# Reading a Minibinder Interface on Thioredoxin, Change by Change

The target is thioredoxin, a small protein that reduces disulfide bonds in other proteins. The binder is a 63-residue minibinder.

Target sequence: MREILNRGEARESPPVDYPNQPVDLSDAEFDEFVNRHPLVVVDFWAEWCAPCRFMSPVVKELAAELAGKVVFGKLNVDLNPETAARFGIMSIPTFIVFKDGRPVDSIIGAMPKHRFKSLITQYLS

Starting binder sequence: QPTAEELYRRYMPRLLEAFRRRAEAYGALGDPEALSEEAREGFYRWAERSARIMTRRELEAAQ

Modelled complex:
């Protein structure tokens, strides 16, 4: 009885499938996705954005390295303009960090992998 | 009460300014017009659509 109230339902009900690569998101599924996992990072990008393309392999590598800890989503702002506008995205790439479904940080611009990883892993403690 | 056109004119400069601060990453020296044709087209298309959506959302919230 106490176990039902405390442990399994609040934070231990992750999806059986914890993605190990970035998930392409749409405006329609965005909120469900960021609420399904304790820590989500969303990459707001577009095809014409060269620094976004530079960060694409970085995000892919980190999705594999941080599988089980951080889930990565990608949202194409040309195909899904409503969500980008809703979060006030003024430049790309922008990465929004969601913790327990709530935005807690915005990481703006392209950067080396080690620096980007460092900014994200601070939210694991 | 601001019109949709006034709100659009308000948001578009903010998007252009944010771009200028990131222009080095696009290979442009603070000027969207210095981008490749593809990147310039993409930026203006996105910026204009974003400004219109932000304007619409603000007007709806004011009702």
């Amino acid at each position: 009885m106490r176990e039902i109230l405390n442990r399994g339902e609040a934070r231990e009900s992750p999806p059986v499938d914890y993605p190990n690569q970035p998930v392409d998101l749409s405006d329609a599924e965005f909120d469900e996705f960021v609420n399904r996992h304790p820590l989500v990072v969303v990459d707001f990008w577009a095809e014409w954005c060269a620094p976004c393309r530079f960060m694409s392999p970085v995000v892919k590598e980190l999705a594999a390295e941080l599988a089980g800890k951080v889930v990565f989503g990608k949202l194409n702002v040309d195909l899904n303009p409503e969500t980008a506008a809703r979060f006030g995205i003024m430049s790309i790439p922008t990465f929004i960090v969601f913790k327990d479904g709530r935005p807690v940080d915005s990481i703006i611009g392209a950067m080396p992998k080690h620096r980007f990883k460092s900014l994200i892993t601070q939210y694991l403690s | 009460q601001p019109t949709a056109e006034e709100l659009y004119r308000r948001y578009m400069p903010r998007l252009l300014e944010a771009f200028r601060r990131r222009a080095e990453a696009y290979g442009a020296l603070g000027d969207p017009e210095a981008l490749s044709e593809e990147a310039r087209e993409g930026f203006y298309r996105w910026a204009e659509r974003s400004a219109r959506i932000m304007t619409r959302r603000e007007l709806e919230a004011a009702q």

Nothing here is measured in a lab: the structures are predicted, and each effect on binding is called from how a structure prediction model rates the interface.

The site on the target is mostly nonpolar. Target residues W48, A50, P51, F54, I89, M90 and I92 offer greasy surface, while target D78, E82 and R86 add charge around it. Two binder helices cover the site. On helix 1, binder L15 and A18 pack on target M90, and binder Y26 packs on target P51. On helix 2, binder F43 and W46 pack on target W48, binder I53 and M54 reach target A85, and binder R56 and R57 form salt bridges with target E82. A loop containing binder D31 joins the helices.

Each design below changes the best binder so far, called the incumbent.

## 1. E38Y

Binding was evaluated for E38Y, which is predicted to hurt binding badly. The starting design remains the incumbent. Binder E38 sits on helix 2, where it only grazes target W48. An aromatic tyrosine could in principle stack on that tryptophan, but the model no longer places the complex with confidence, so Y38 has no contacts worth reading. The cause stays open.

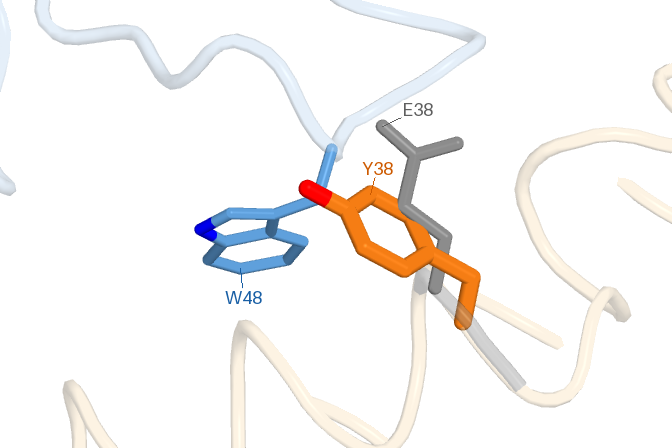
Close-up of E38Y laid onto the earlier design's pose, with the old side chain in gray, the new one in orange and target W48 in blue. Dashes in these pictures mark polar contacts in a single prediction; the text counts only contacts that most of the models share.

## 2. L15F

It is L15F whose consequences for binding are reported here: predicted binding improves, and this design becomes the incumbent. Binder residue 15 is on helix 1 and packs on target M90 both before and after. Phenylalanine is larger than leucine and still nonpolar, so it probably covers the methionine more fully. Nearby, binder Y11 now also packs on target M90, and binder W46 gains target I92.

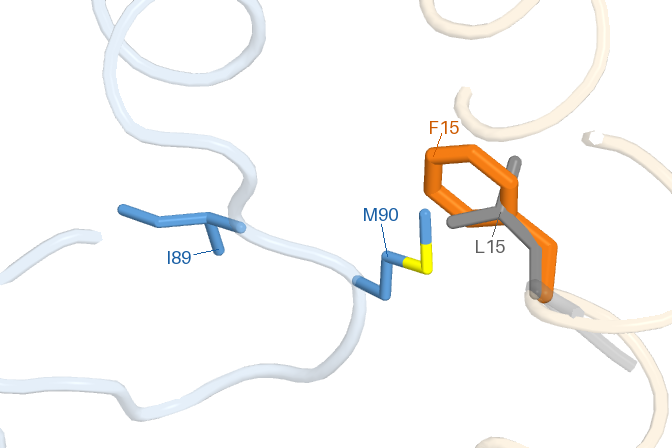
Close-up of L15F beside target I89 and M90.

## 3. W46F

Re: W46F on this binder, the model expects it to bind the target about as well as the incumbent, which stays in place. Binder W46, on helix 2, packs on target W48, V77, I89, M90, S91 and I92. The smaller F46 keeps the first four and gives up S91 and I92. Phenylalanine is still aromatic and nonpolar, which may be enough here.

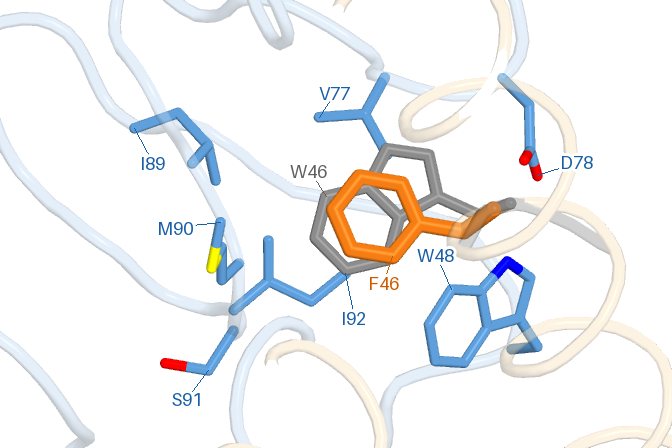
Close-up of W46F with target W48, V77, D78, I89, M90, S91 and I92.

## 4. E38Y

Introducing E38Y into the binder, this time alongside F15, lowers its predicted affinity for the target by a wide margin. The incumbent is kept. Binder E38 still only grazes target W48, and with tyrosine there the model again finds no placement it trusts. The larger side chain at position 15 does not rescue this change, and the contacts do not say why.

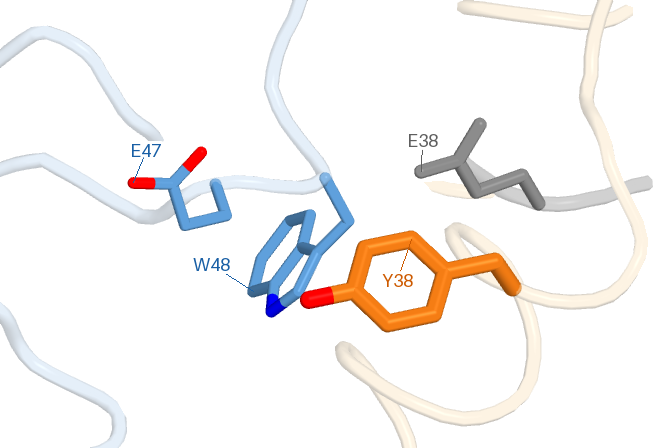
Close-up of E38Y near target E47 and W48.

## 5. Q1M

The Q1M variant brings no clear gain and no clear loss in predicted binding, so the incumbent stays. Binder Q1 lies in the loose start of the chain and has no lasting contact with the target; neither does M1. A side chain that does not reach the partner has little direct way to help or harm. Binder R22 does pick up packing on target S91, with no visible benefit.

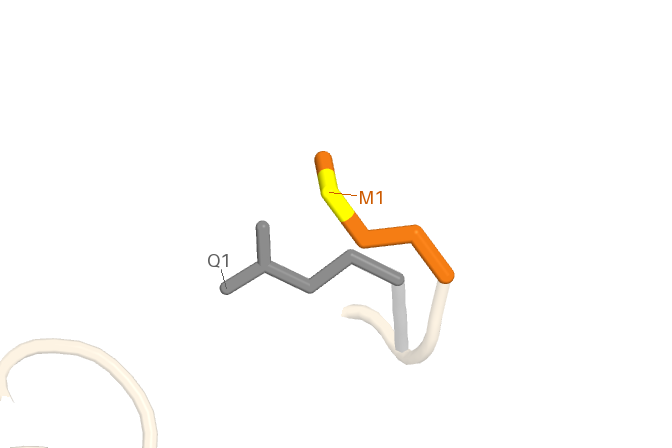
Close-up of Q1M, where no target residue is close enough to be drawn.

## 6. D31M

Introducing D31M will, by prediction, raise binding to the target, and the design is carried forward as the new incumbent. Binder D31 sits in the loop between the helices, only brushing target A50 and P51. M31 instead packs on target P51 and F54. Replacing a charged side chain with a long nonpolar one plausibly suits this greasy patch. Two neighbors join in: binder A34 packs on target P51, and binder E38 now packs on target W48.

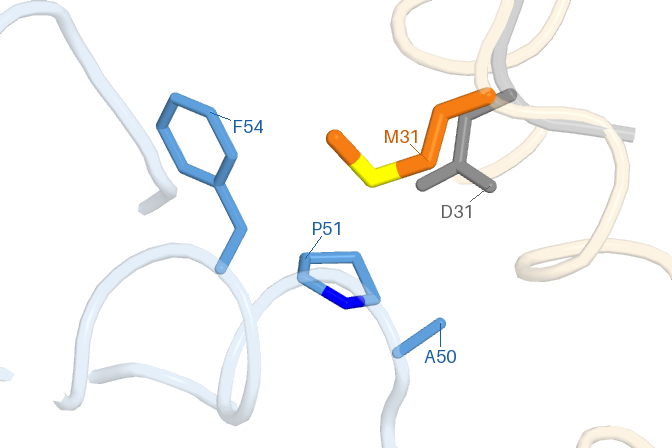
Close-up of D31M with target A50, P51 and F54.

## 7. E48R

Binding was evaluated for E48R, which is predicted neither to help nor to hurt noticeably. The incumbent remains. Binder residue 48 is on helix 2, but neither the glutamate nor the arginine makes a steady contact with the target. Even a full reversal of charge seems to matter little this far from the partner.

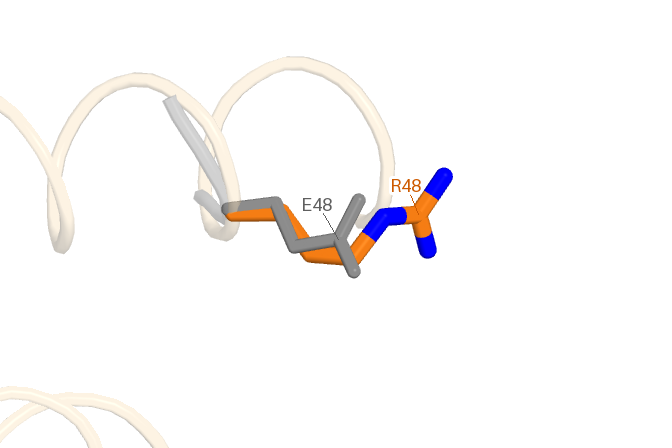
Close-up of E48R, where no target residue is close enough to be drawn.

## 8. E38Y

It is E38Y whose consequences for binding are reported here, now with M31 in the loop: predicted binding holds at about the same level, and the incumbent is kept. Binder E38 packs on target W48 in this background, and Y38 does too. The same change that twice cost the model its confident placement is now tolerated, so its effect depends on the rest of the binder. Why M31 makes room for it is not clear from the contacts.

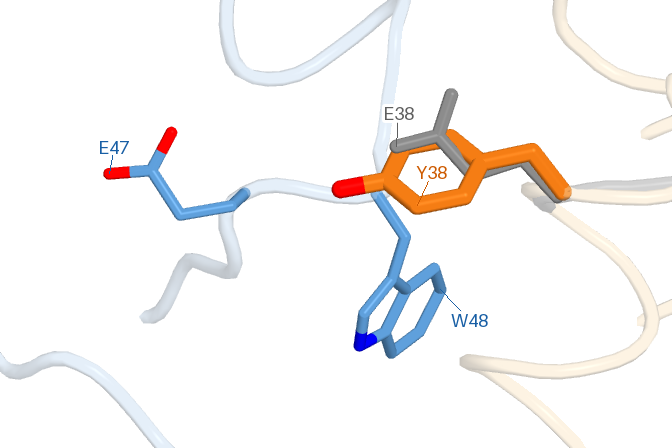
Close-up of E38Y with target E47 and W48.

## 9. E33A/E38G

Re: E33A/E38G on this binder, it is predicted to bind the target much like the incumbent, which is retained. Binder E33, in the loop, only skims target A50, and A33 does the same. On helix 2, G38 has no side chain to offer and loses the packing of E38 on target W48. That contact therefore seems to carry little weight here, perhaps because binder F43 and W46 also cover W48.

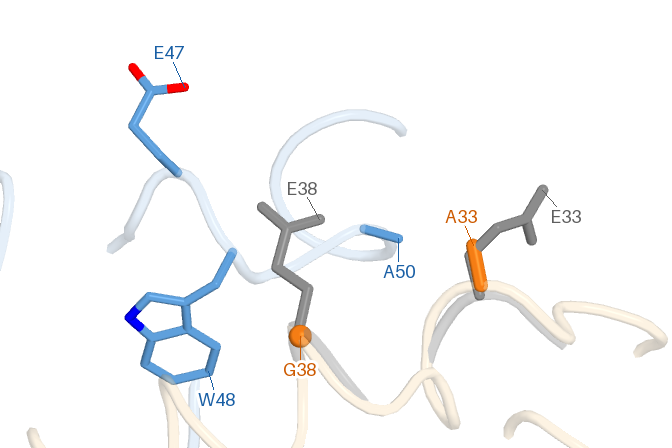
Close-up of E33A and E38G near target E47, W48 and A50.

## 10. F43M/M54E

Introducing F43M/M54E into the binder lowers its predicted affinity for the target severely, and the incumbent stays. Both residues are on helix 2. M43 still packs on target W48, as F43 did. M54 packs on target A85, G88 and M90, whereas E54 merely grazes A85. Binder Y11 and R14 also lose target M90. A charged group is a poor match for this nonpolar patch, which makes M54E the likelier problem, but the pair was not separated.

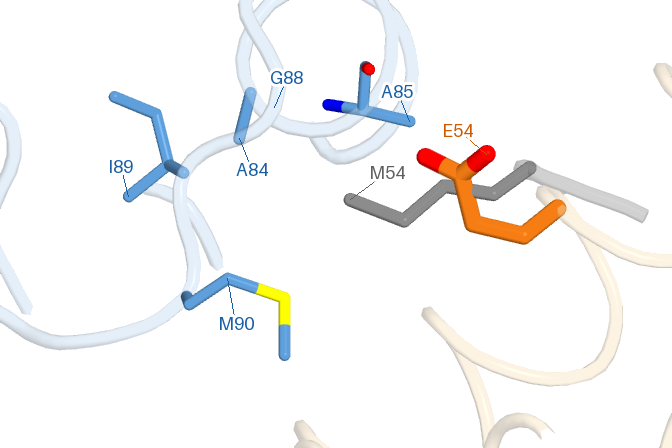
Close-up of M54E with target A84, A85, G88, I89 and M90.

## 11. R22Q

The R22Q variant shows no real gain or loss in predicted binding, so the incumbent is unchanged. Binder R22, on helix 1, lightly touches target S91, I108 and G109. The shorter, uncharged Q22 packs on target S91, and its side chain hydrogen-bonds to the backbone of target I92. The new bond brings no visible advantage, perhaps because it only replaces contacts that were already weak.

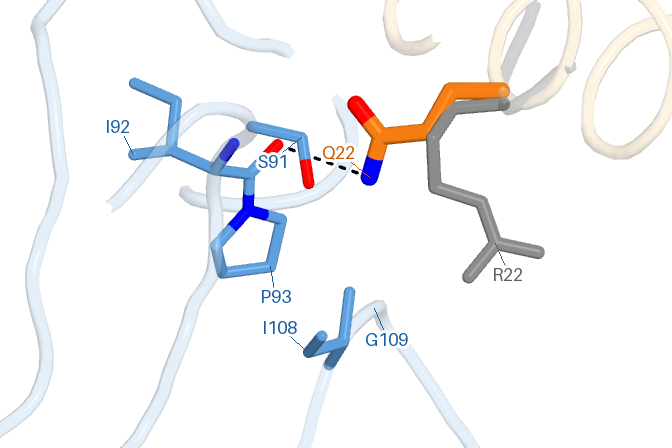
Close-up of R22Q with target S91, I92, P93, I108 and G109.

## 12. M54Y

Introducing M54Y will, by prediction, lower binding to the target, and the incumbent is kept. On paper the tyrosine looks well placed: like M54, it packs on target A85, G88 and M90, and it adds a hydrogen bond to the backbone of target I89. Meanwhile binder I53 loses its packing on target E82. The bulkier, more rigid ring may fit less easily than methionine, though the contacts do not settle it.

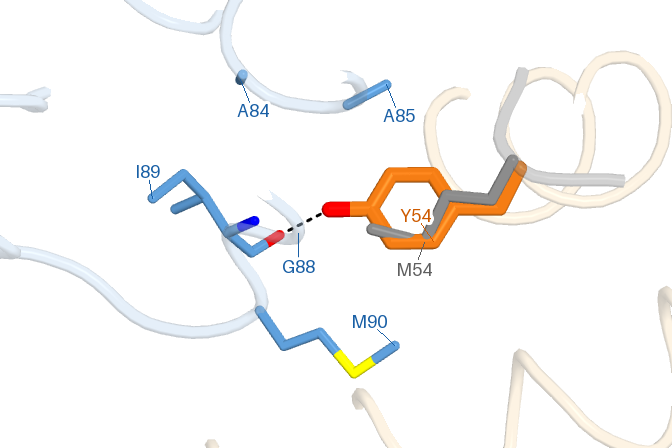
Close-up of M54Y with target A84, A85, G88, I89 and M90.

## 13. R22K/A34K

Binding was evaluated for R22K/A34K, which is predicted to hurt binding. The incumbent holds its place. On helix 1, K22 hydrogen-bonds to the backbone of target I92. In the loop, A34 packs on target P51, but K34 has no steady contact with the target. Swapping a small nonpolar residue for a charged one beside a proline may be the cost, yet the two changes came together and neither can be blamed alone.

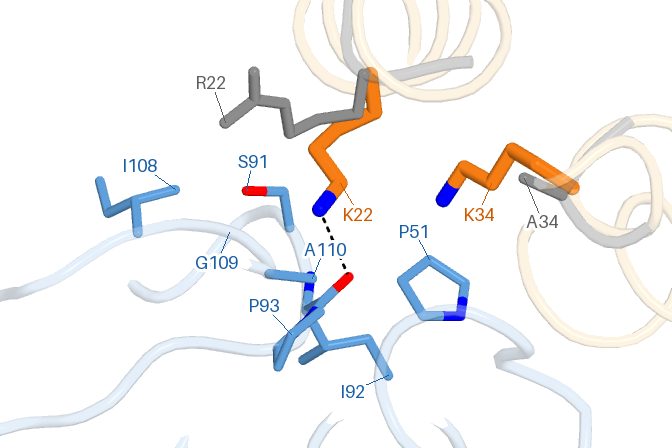
Close-up of R22K and A34K with target P51, S91, I92, P93, I108, G109 and A110.

## 14. A18Q

It is A18Q whose consequences for binding are reported here: predicted binding holds about level, and the incumbent stays. Binder residue 18, on helix 1, packs on target M90 as alanine and as glutamine. The longer side chain adds reach but also polarity, which a methionine surface cannot reward much. That may be why nothing is gained.

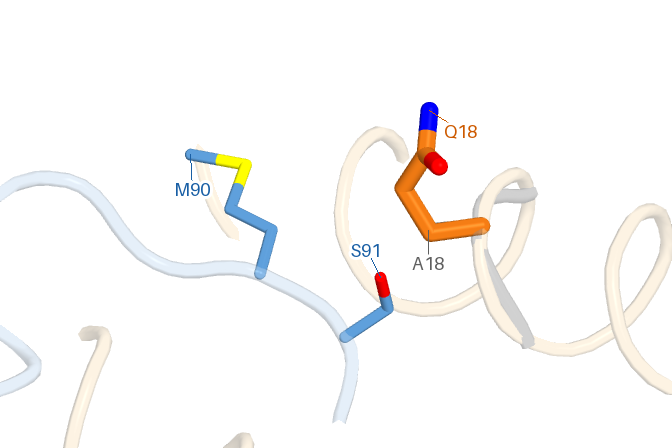
Close-up of A18Q with target M90 and S91.

## 15. F15V/G42I

Re: F15V/G42I on this binder, it is predicted to bind the target far more loosely, so the incumbent remains. F15 packs on target M90 from helix 1, and G42 lightly touches target W48 from helix 2. With both replaced, the model has no trusted placement, and the new contacts cannot be read. V15 offers less nonpolar surface than F15, and I42 adds bulk where there was none. Either could be responsible.

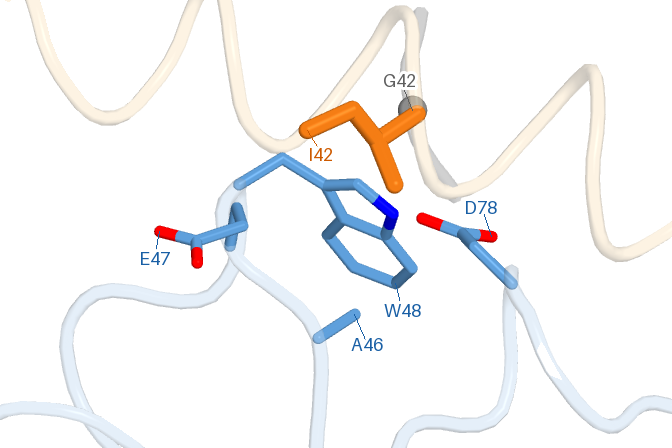
Close-up of G42I laid onto the earlier design's pose, with target A46, E47, W48 and D78.

## 16. A18I/E38Y

Introducing A18I/E38Y into the binder raises its predicted affinity for the target, and this design becomes the incumbent. I18 packs on target M90 as A18 did, and Y38 packs on target W48 as E38 did. Binder M31 gains target A50, while binder Y11 and M54 let go of target M90 and binder A34 lets go of P51. E38Y alone was neutral in this background, so A18I, a larger nonpolar side chain on a methionine, probably matters. A18I was never tried alone, so a joint effect is possible.

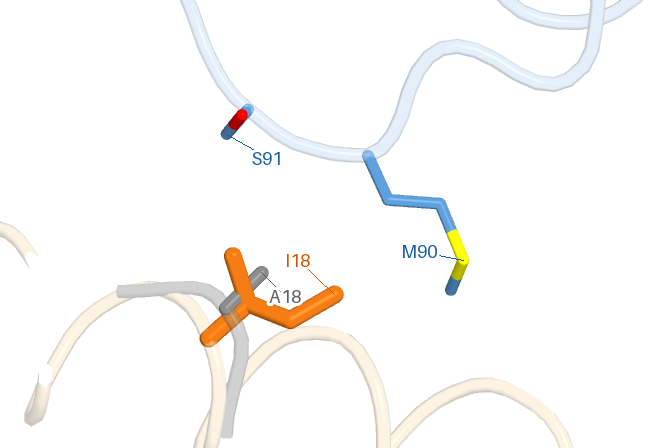
Close-up of A18I with target M90 and S91.

## 17. I18Y

The I18Y variant is dropped: it is predicted to bind the target less well, and the incumbent stays. Y18 packs on target M90 and also on S91, and binder Y11, A34 and M54 regain packing they had lost. More contacts, then, come with a weaker prediction. Tyrosine is bulkier and more polar than isoleucine, which may suit this spot less, but the contact list does not explain the drop.

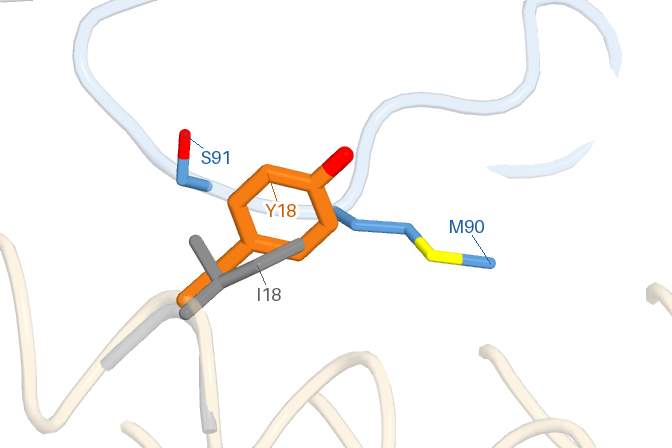
Close-up of I18Y with target M90 and S91.

## 18. W46F

Introducing W46F will, by prediction, leave binding to the target about intact, now with I18 and Y38 in place. The incumbent is kept. Binder W46 again spans target W48, V77, I89, M90, S91 and I92, and F46 keeps only W48, V77 and I89. As before, a smaller aromatic ring appears to be sufficient, even with less reach.

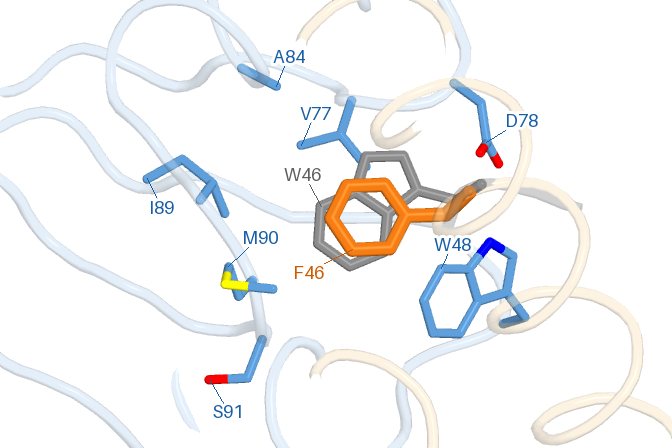
Close-up of W46F with target W48, V77, D78, A84, I89, M90 and S91.

## The best design

The best design overall is the one that carries L15F, D31M, A18I and E38Y together. It is predicted to bind far better than the starting design.

Final binder sequence: QPTAEELYRRYMPRFLEIFRRRAEAYGALGMPEALSEYAREGFYRWAERSARIMTRRELEAAQ

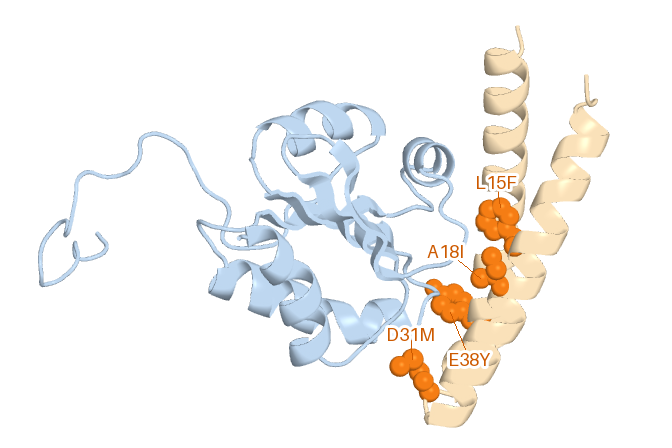
The whole final complex, with the target in pale blue, the binder in pale orange and the side chains that differ from the start as orange spheres.

## What this target wants from a binder

The predictions favor nonpolar side chains of the right size over target M90. At binder position 15, phenylalanine is preferred to leucine; valine appeared only in a failed pair, so its own effect is unknown. At position 18, isoleucine looks best, although it was tested only with E38Y. Alanine and glutamine are about equal there, and tyrosine is worse.

In the loop, a methionine at position 31 is favored over aspartate, giving target P51 and F54 a nonpolar partner. Around target W48, binder F43 and W46 supply aromatic packing, and phenylalanine does about as well as tryptophan at 46. Position 38 depends on context: tyrosine fails badly before M31 is present and is tolerated after.

At position 54, keep methionine near target A85 and G88. Tyrosine is predicted to be worse, and glutamate appeared in a pair that fared far worse. Charge belongs at the rim, where binder R56 pairs with target E82 and the side chain of binder R49 hydrogen-bonds to the backbone of target D78; neither arginine was varied, so their value is inferred.

Avoid charge facing the greasy patches, and avoid judging a change by its number of contacts: I18Y and M54Y both add some and are predicted to bind less well. Changes at positions 1 and 48, away from the target, are predicted to make little difference.